Client: How does a binder hold a surface where acidic side chains sit beside greasy patches and arginines? My target is an antibiotic biosynthesis monooxygenase from Pseudonocardiaceae, possibly just one domain, and my binder is a nanobody.

Target sequence: MAVRMTLTMQVGTTDADEFITRCRPAADYAATVEGCLGQAITARDLADGVTEFVITSDWTDRESFHRFETSEEQDRVTAPLAALRRSARMELAEIGAQQ

Starting nanobody: QVQLVESGGGLVQAGDSLRLSCAASGRPIFNRSMGWFRQALGKEREFVAVINGLTGDTYYTDSVKGRFTISRDNAKNTVYLQMNSLKPEDTAVYYCARAKGMTSEILTEESDYAYWGQGTQVTVSS

Backbone model:
Amino acid sequence: MAVRMTLTMQVGTTDADEFITRCRPAADYAATVEGCLGQAITARDLADGVTEFVITSDWTDRESFHRFETSEEQDRVTAPLAALRRSARMELAEIGAQQ
Amino acid sequence: QVQLVESGGGLVQAGDSLRLSCAASGRPIFNRSMGWFRQALGKEREFVAVINGLTGDTYYTDSVKGRFTISRDNAKNTVYLQMNSLKPEDTAVYYCARAKGMTSEILTEESDYAYWGQGTQVTVSS
């Protein structure tokens, strides 16, 4: 069963441009991984100087996602986000073959 | 491929404070929940505290709420447990643990954790 990861992240608006720049290596890595079906990133400014980024990625199955998210390379390419990301939450949902 | 090394344990008197450290190597702790567990002599290992790797939310077992604070420093790849107002009942070996996967859920069970430190002894005398 295919799955969609949705990762919602909050950063200071003044950090938003640098934050998206730091996200690119992680997105590039995900695109190379067997089982990745696609990704998207959106951003919107919220109140009080916060910008919200939402990343989605679709995977052929839960196992392919788990191999990706637990990989050493994923840890390495996401570590630079630590200085800018204030908080995040993740959801993982099964999706059908339509999309 | 991940090693966790606890330090900061020792012998103290009731009412004292201690700060435990857990230095992680091999992989960053960013994005992973990190937890503290403890095991008193003759008892099962029990959950103490967790910091969620995504949300930054913390959660504590009831007996330590208001006295213990978990925190982390991603740049140093280190998790801390500040233990204030220590009681003899806090005497135990304290273990640091790193979660199996990424989640926004609060993880309080041993089975949620893949990597464990060797433990550091905390002894609180009356």

Consultant: It has to suit both charge and shape across helices and neighbouring strands. Every structure and outcome here is computed, and none is measured. Numbering runs sequentially along each chain, without an antibody scheme.

Client: What is the expected affinity change for the R32N variant?

Consultant: A large predicted decrease. The binder's Arg32, in CDR1, forms salt bridges with the target's Glu69 and Asp75 and hydrogen-bonds to the Glu69 backbone. With asparagine, no reliable complex emerges, probably because it lacks the reach and charge.

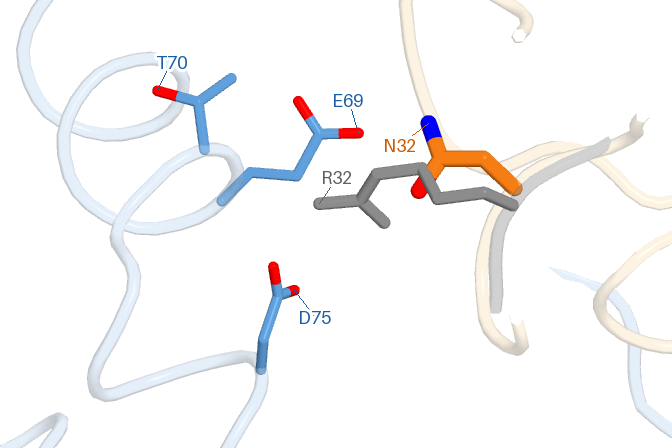
R32N near the target's Glu69, Thr70 and Asp75, with the old side chain gray, the new one orange and target residues blue. The close-ups each come from a single predicted structure, whose polar contacts are dashed; the text follows the consensus of the predictions, so the two can differ.

Client: Up, down, or flat: binding after K100D?

Consultant: Up, by prediction. Lys100 in CDR3 only grazes the target's Thr70, whereas aspartate rests against it, and the binder's Arg27 gains a hydrogen bond to the target's Ser71 backbone. The shorter side chain may fit better, though the contacts don't explain why an acid helps. This becomes the running best.

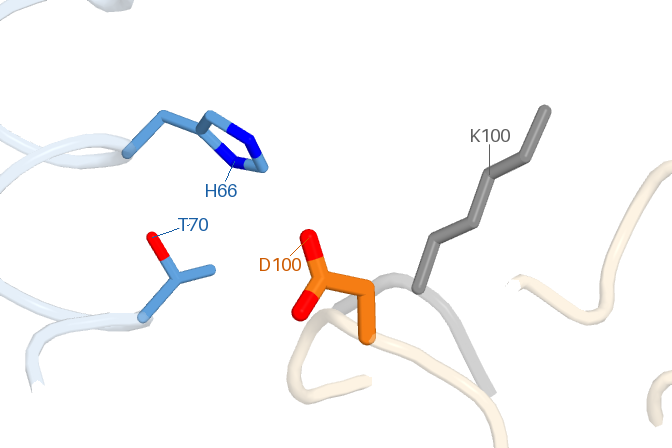
K100D beside the target's His66 and Thr70.

Client: Does the R32A variant show enhanced affinity over the running best?

Consultant: No, predicted affinity is greatly diminished. Alanine gives up arginine's bonds to the target's Glu69 and Asp75 and makes no lasting contact. The binder's Arg27 also loses its backbone hydrogen bonds to the target, suggesting that Arg32 steadies the wider loop.

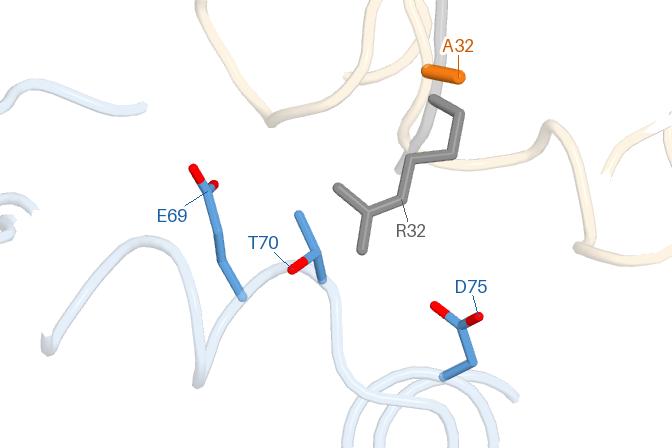
R32A with the target's Glu69, Thr70 and Asp75.

Client: If we introduce N31E and M102R, should we expect the binder to improve?

Consultant: No, expect a steep decline. In CDR1, Glu31 turns a hydrogen bond with the target's Arg85 into a salt bridge. In CDR3, Arg102 pairs with the target's Glu69 and Asp75, but abandons methionine's contact with Met90 and brings positive charge near Arg85. The binder's Pro28 and Phe30 lose packing too. The new salt bridges apparently can't compensate, though neither swap can be blamed alone.

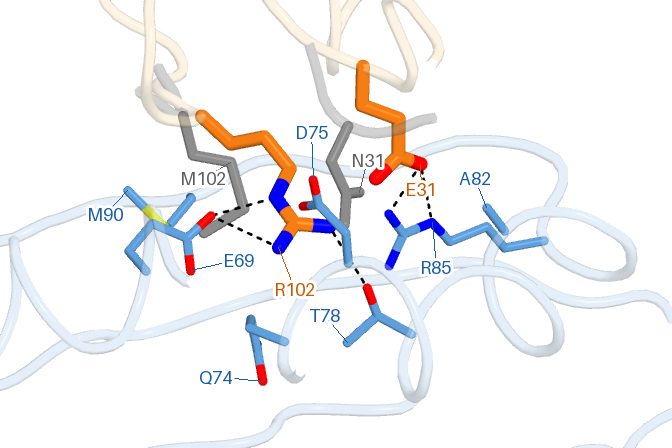
N31E and M102R among the target's Glu69, Asp75, Arg85 and Met90.

Client: Does R27N make the binder stick better to the target?

Consultant: No, it makes predicted binding far worse. Arg27 in CDR1 bridges to the target's Asp75, lies against Glu72 and hydrogen-bonds to the Thr70 and Ser71 backbones. Short, neutral asparagine presumably can't span these, and the variant finds no dependable placement.

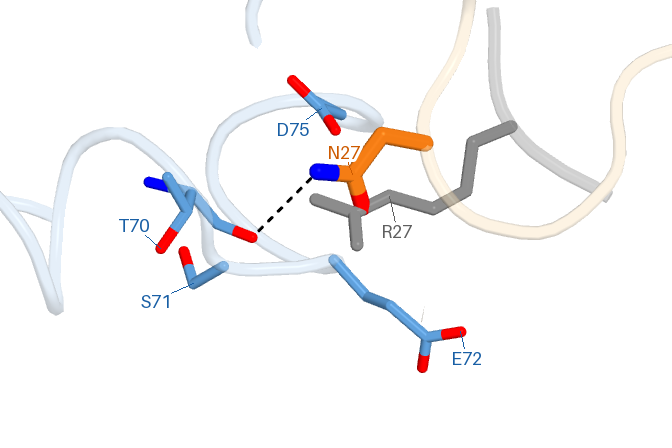
R27N near the target's Thr70, Ser71, Glu72 and Asp75.

Client: What affinity change is expected for P28L with L54G?

Consultant: A large computed decrease. Pro28 in CDR1 sits against the target's Asp75 and Ala79. Leu54 in CDR2 covers the target's Leu7, Ala88 and Met90 and makes a backbone hydrogen bond with Ala88. The variant's docking is uncertain, and lost proline rigidity, lost leucine packing or both could be responsible.

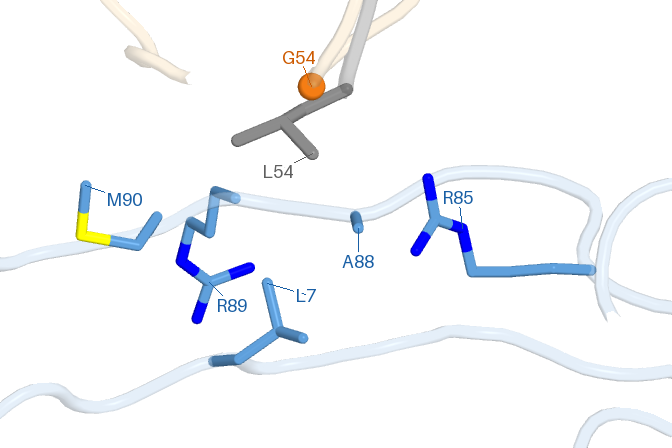
L54G, laid onto the earlier design's pose, by the target's Leu7, Ala88 and Met90.

Client: Up, down, or flat after F30W plus A99R?

Consultant: Predicted binding goes up. Phe30 in CDR1 lies on the target's Thr78, Leu81, Ala82 and Arg85, and tryptophan's broader ring adds Ala79. Position 99 in CDR3 has no stable target contact before or after. Some contacts go, including the salt bridge from the binder's Arg32 to Glu69. This pairing alone can't assign credit, and both swaps enter the running best.

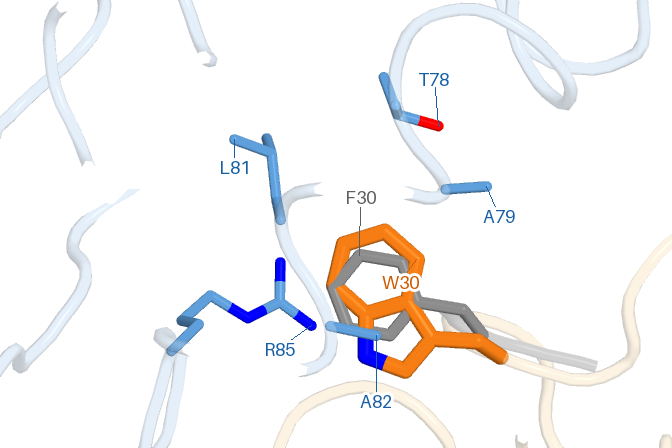
F30W against the target's Thr78, Ala79, Leu81, Ala82 and Arg85.

Client: Do G101N and M102I together enhance affinity?

Consultant: No, modelled affinity is sharply diminished. In CDR3, Gly101 skims the target's Glu69 and Thr70, while Met102 touches Met90 and hydrogen-bonds through its backbone to Glu69. No convincing complex forms with the swaps. The loop may need glycine's flexibility or methionine's unbranched reach.

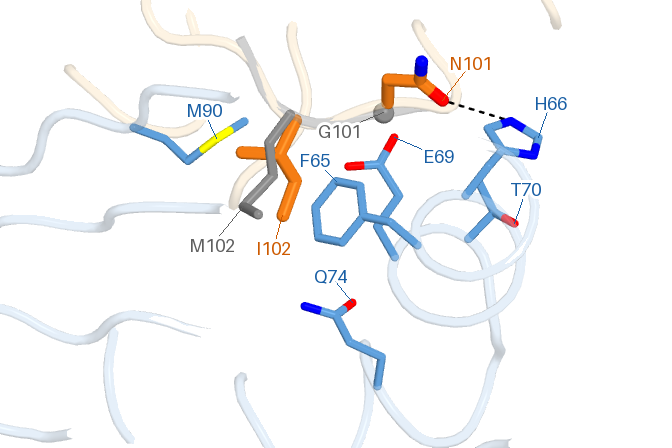
G101N and M102I near the target's Glu69, Thr70 and Met90.

Client: If we introduce W30F, should we expect improvement?

Consultant: No, expect a decline. Phenylalanine picks up the target's Asp75 but leaves Leu81 and Arg85, and the binder's Leu54 loses its backbone bond to Ala88. Because the binder keeps Arg99, this isolates a benefit from tryptophan, which probably covers the helical patch better.

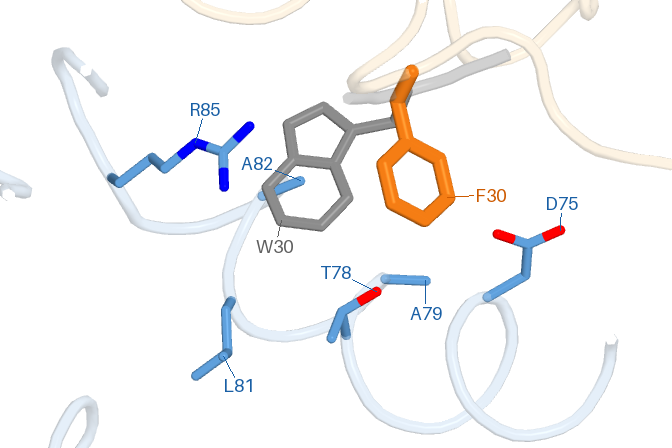
W30F with the target's Asp75, Thr78, Ala79, Leu81, Ala82 and Arg85.

Client: Does L54D make the binder hold more tightly?

Consultant: No, predicted binding is far worse. Leucine nestles against the target's Leu7, Ala88 and Met90, while aspartate yields no trustworthy docking. Burying a charge on that nonpolar strand surface is likely costly.

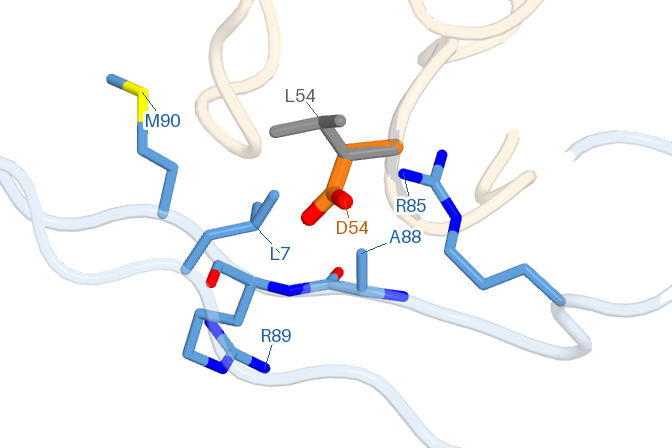
L54D, laid onto the earlier design's pose, near the target's Leu7, Ala88 and Met90.

Client: What is the expected affinity change for L54W?

Consultant: A large predicted decrease. Tryptophan keeps leucine's packing partners and reaches the target's Arg85, but the backbone bond to Ala88 disappears. The binder's Trp30 also loses the target's Thr78, Leu81 and Arg85. The extra bulk seems to displace its neighbours, so being greasy isn't enough.

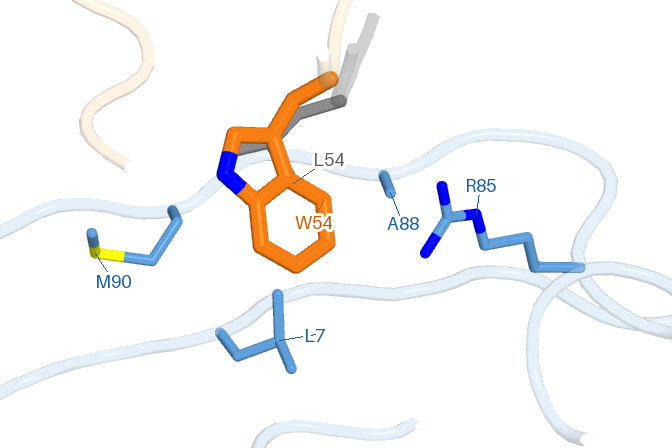
L54W among the target's Leu7, Arg85, Ala88 and Met90.

Client: Up, down, or flat: binding after R27P?

Consultant: Far down, as modelled. Arginine's links to the target's Thr70, Glu72 and Asp75 give way to an unresolved binding position. Proline offers no charge or hydrogen-bond donor, and may also bend the loop.

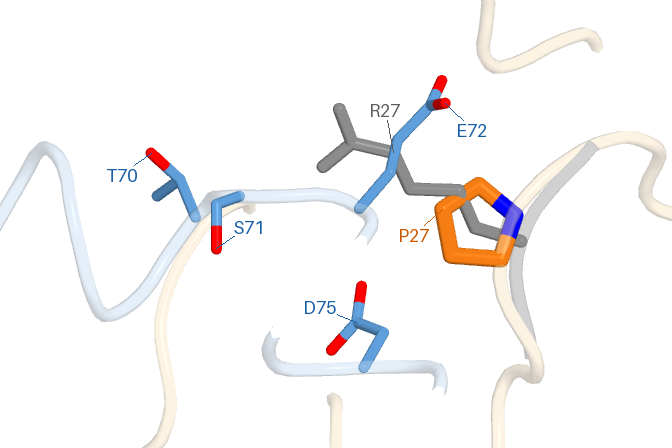
R27P beside the target's Thr70, Ser71, Glu72 and Asp75.

Client: Does R32N enhance affinity over the present running best?

Consultant: No, predicted affinity is again much diminished. Arginine here holds the target's Asp75 and Glu69 backbone, while asparagine holds nothing steadily. The binder's Trp30 also loses much of its packing, and new hydrogen bonds from CDR1 to the target's Thr78 and Arg85 apparently don't make up for it.

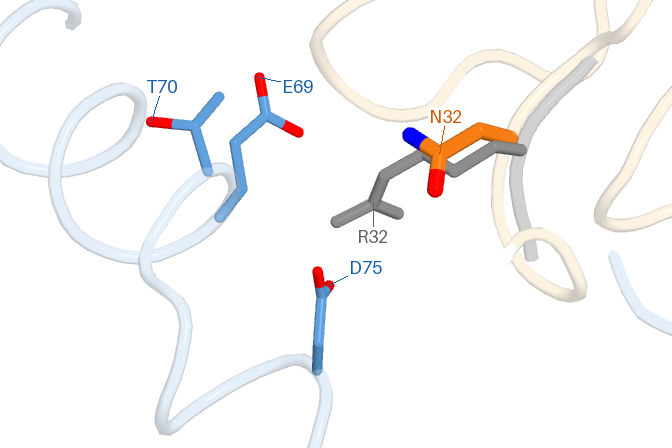
R32N with the target's Glu69, Thr70 and Asp75.

Client: If we introduce R27F, should the binder improve?

Consultant: No, expect a steep decline. Phenylalanine merely brushes the target's Asp75, giving up the salt bridge, the Thr70 backbone bond and the Glu72 contact. Bulk seems a poor substitute for charge on this acidic surface.

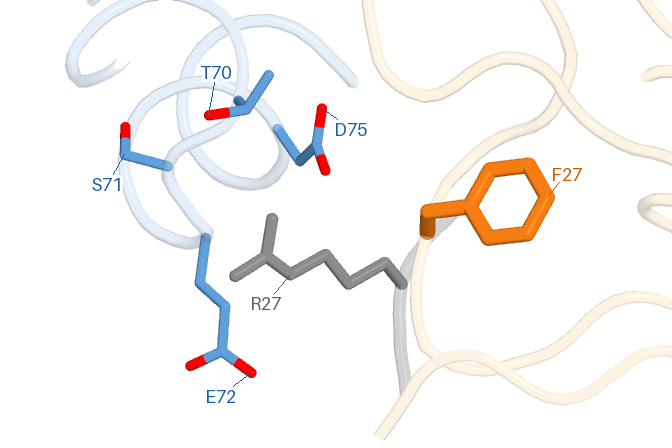
R27F near the target's Thr70, Ser71, Glu72 and Asp75.

Client: Does R27S make the binder stick better?

Consultant: No, it makes computed binding far worse. Serine hydrogen-bonds to the target's Asp75 but misses Thr70 and Glu72, and the binder's Met102 slips off Met90. As with the other swaps here, the likely deficit is arginine's combination of length and charge.

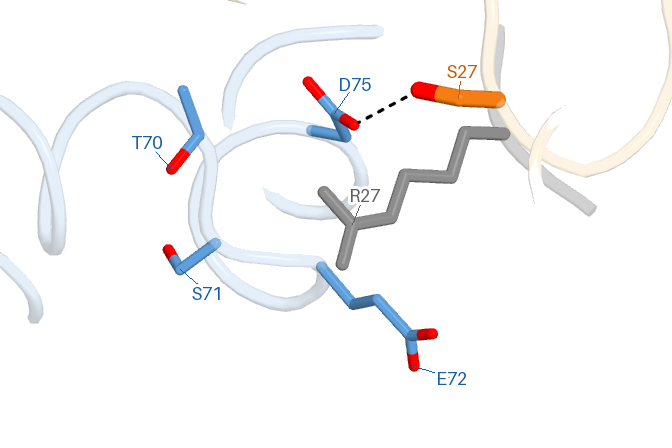
R27S by the target's Thr70, Ser71, Glu72 and Asp75.

Client: What affinity change is expected for N31H with L54M?

Consultant: A large predicted decrease. The binder's Asn31 hydrogen-bonds to the target's Arg85, and Leu54 fits against Leu7, Ala88 and Met90. The variant has no well-defined placement, so the contacts can't say which swap is responsible.

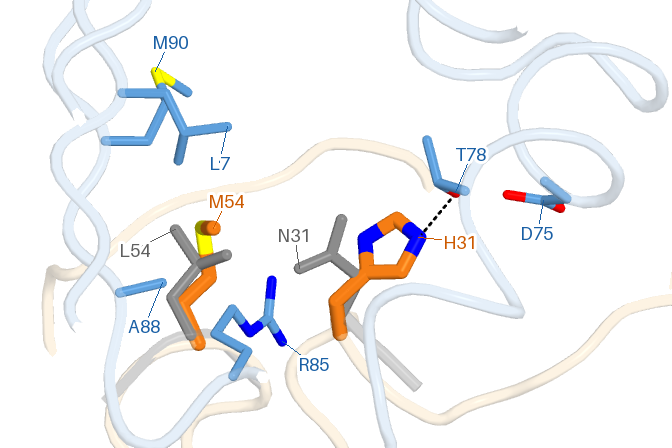
N31H and L54M near the target's Leu7, Arg85, Ala88 and Met90.

Client: Up, down, or flat: binding after T55F?

Consultant: Far down, by prediction. Thr55 in CDR2 only lightly meets the target's Ala88, yet phenylalanine leaves no reliable complex. That light contact explains little, though a large ring might crowd the strand edge.

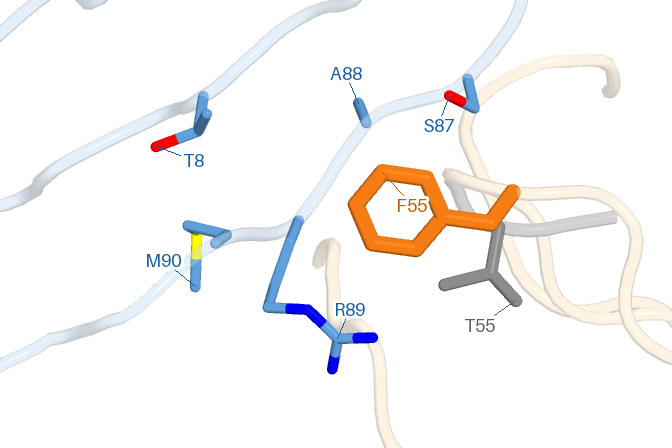
T55F, laid onto the earlier design's pose, beside the target's Ser87, Ala88 and Arg89.

Client: Which design comes out best overall?

Consultant: The one carrying F30W, A99R and K100D. It is predicted to bind far better than the start, with a confidently modelled interface.

Final sequence: QVQLVESGGGLVQAGDSLRLSCAASGRPIWNRSMGWFRQALGKEREFVAVINGLTGDTYYTDSVKGRFTISRDNAKNTVYLQMNSLKPEDTAVYYCARRDGMTSEILTEESDYAYWGQGTQVTVSS

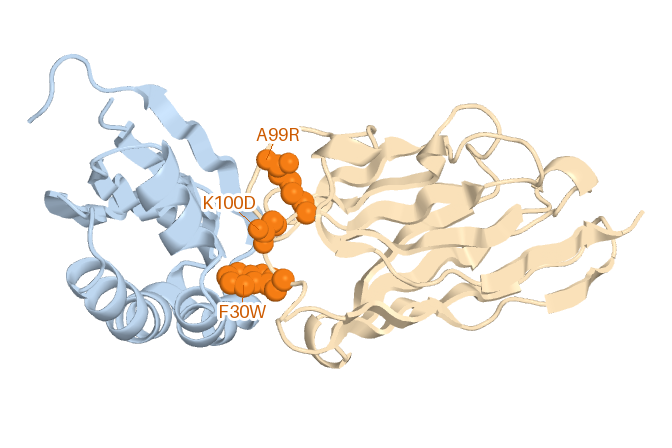
The final complex, with the target pale blue, the binder pale orange and side chains that differ from the start as orange spheres.

Client: So what does this target want from a binder?

Consultant: The predictions favor long, positive side chains at the acidic patch. The binder's Arg27, Arg32 and Arg98 all pair with the target's Asp75, and the first two also bond to its backbone. They favor a broad aromatic, Trp30, on the target's surface from Thr78 to Arg85, and a medium-sized nonpolar residue, Leu54, on the strands, with its backbone bond to Ala88 intact. At binder position 100, aspartate is preferred to lysine beside the target's Thr70.

Keeping the binder's Pro28, Asn31, Gly101 and Met102 looks prudent, although they change only in paired swaps, and Arg99 has no isolated benefit. The predictions argue against replacing Arg27 or Arg32, putting an acid at 54, adding large rings at 54 or 55, or accepting new salt bridges at the cost of existing packing.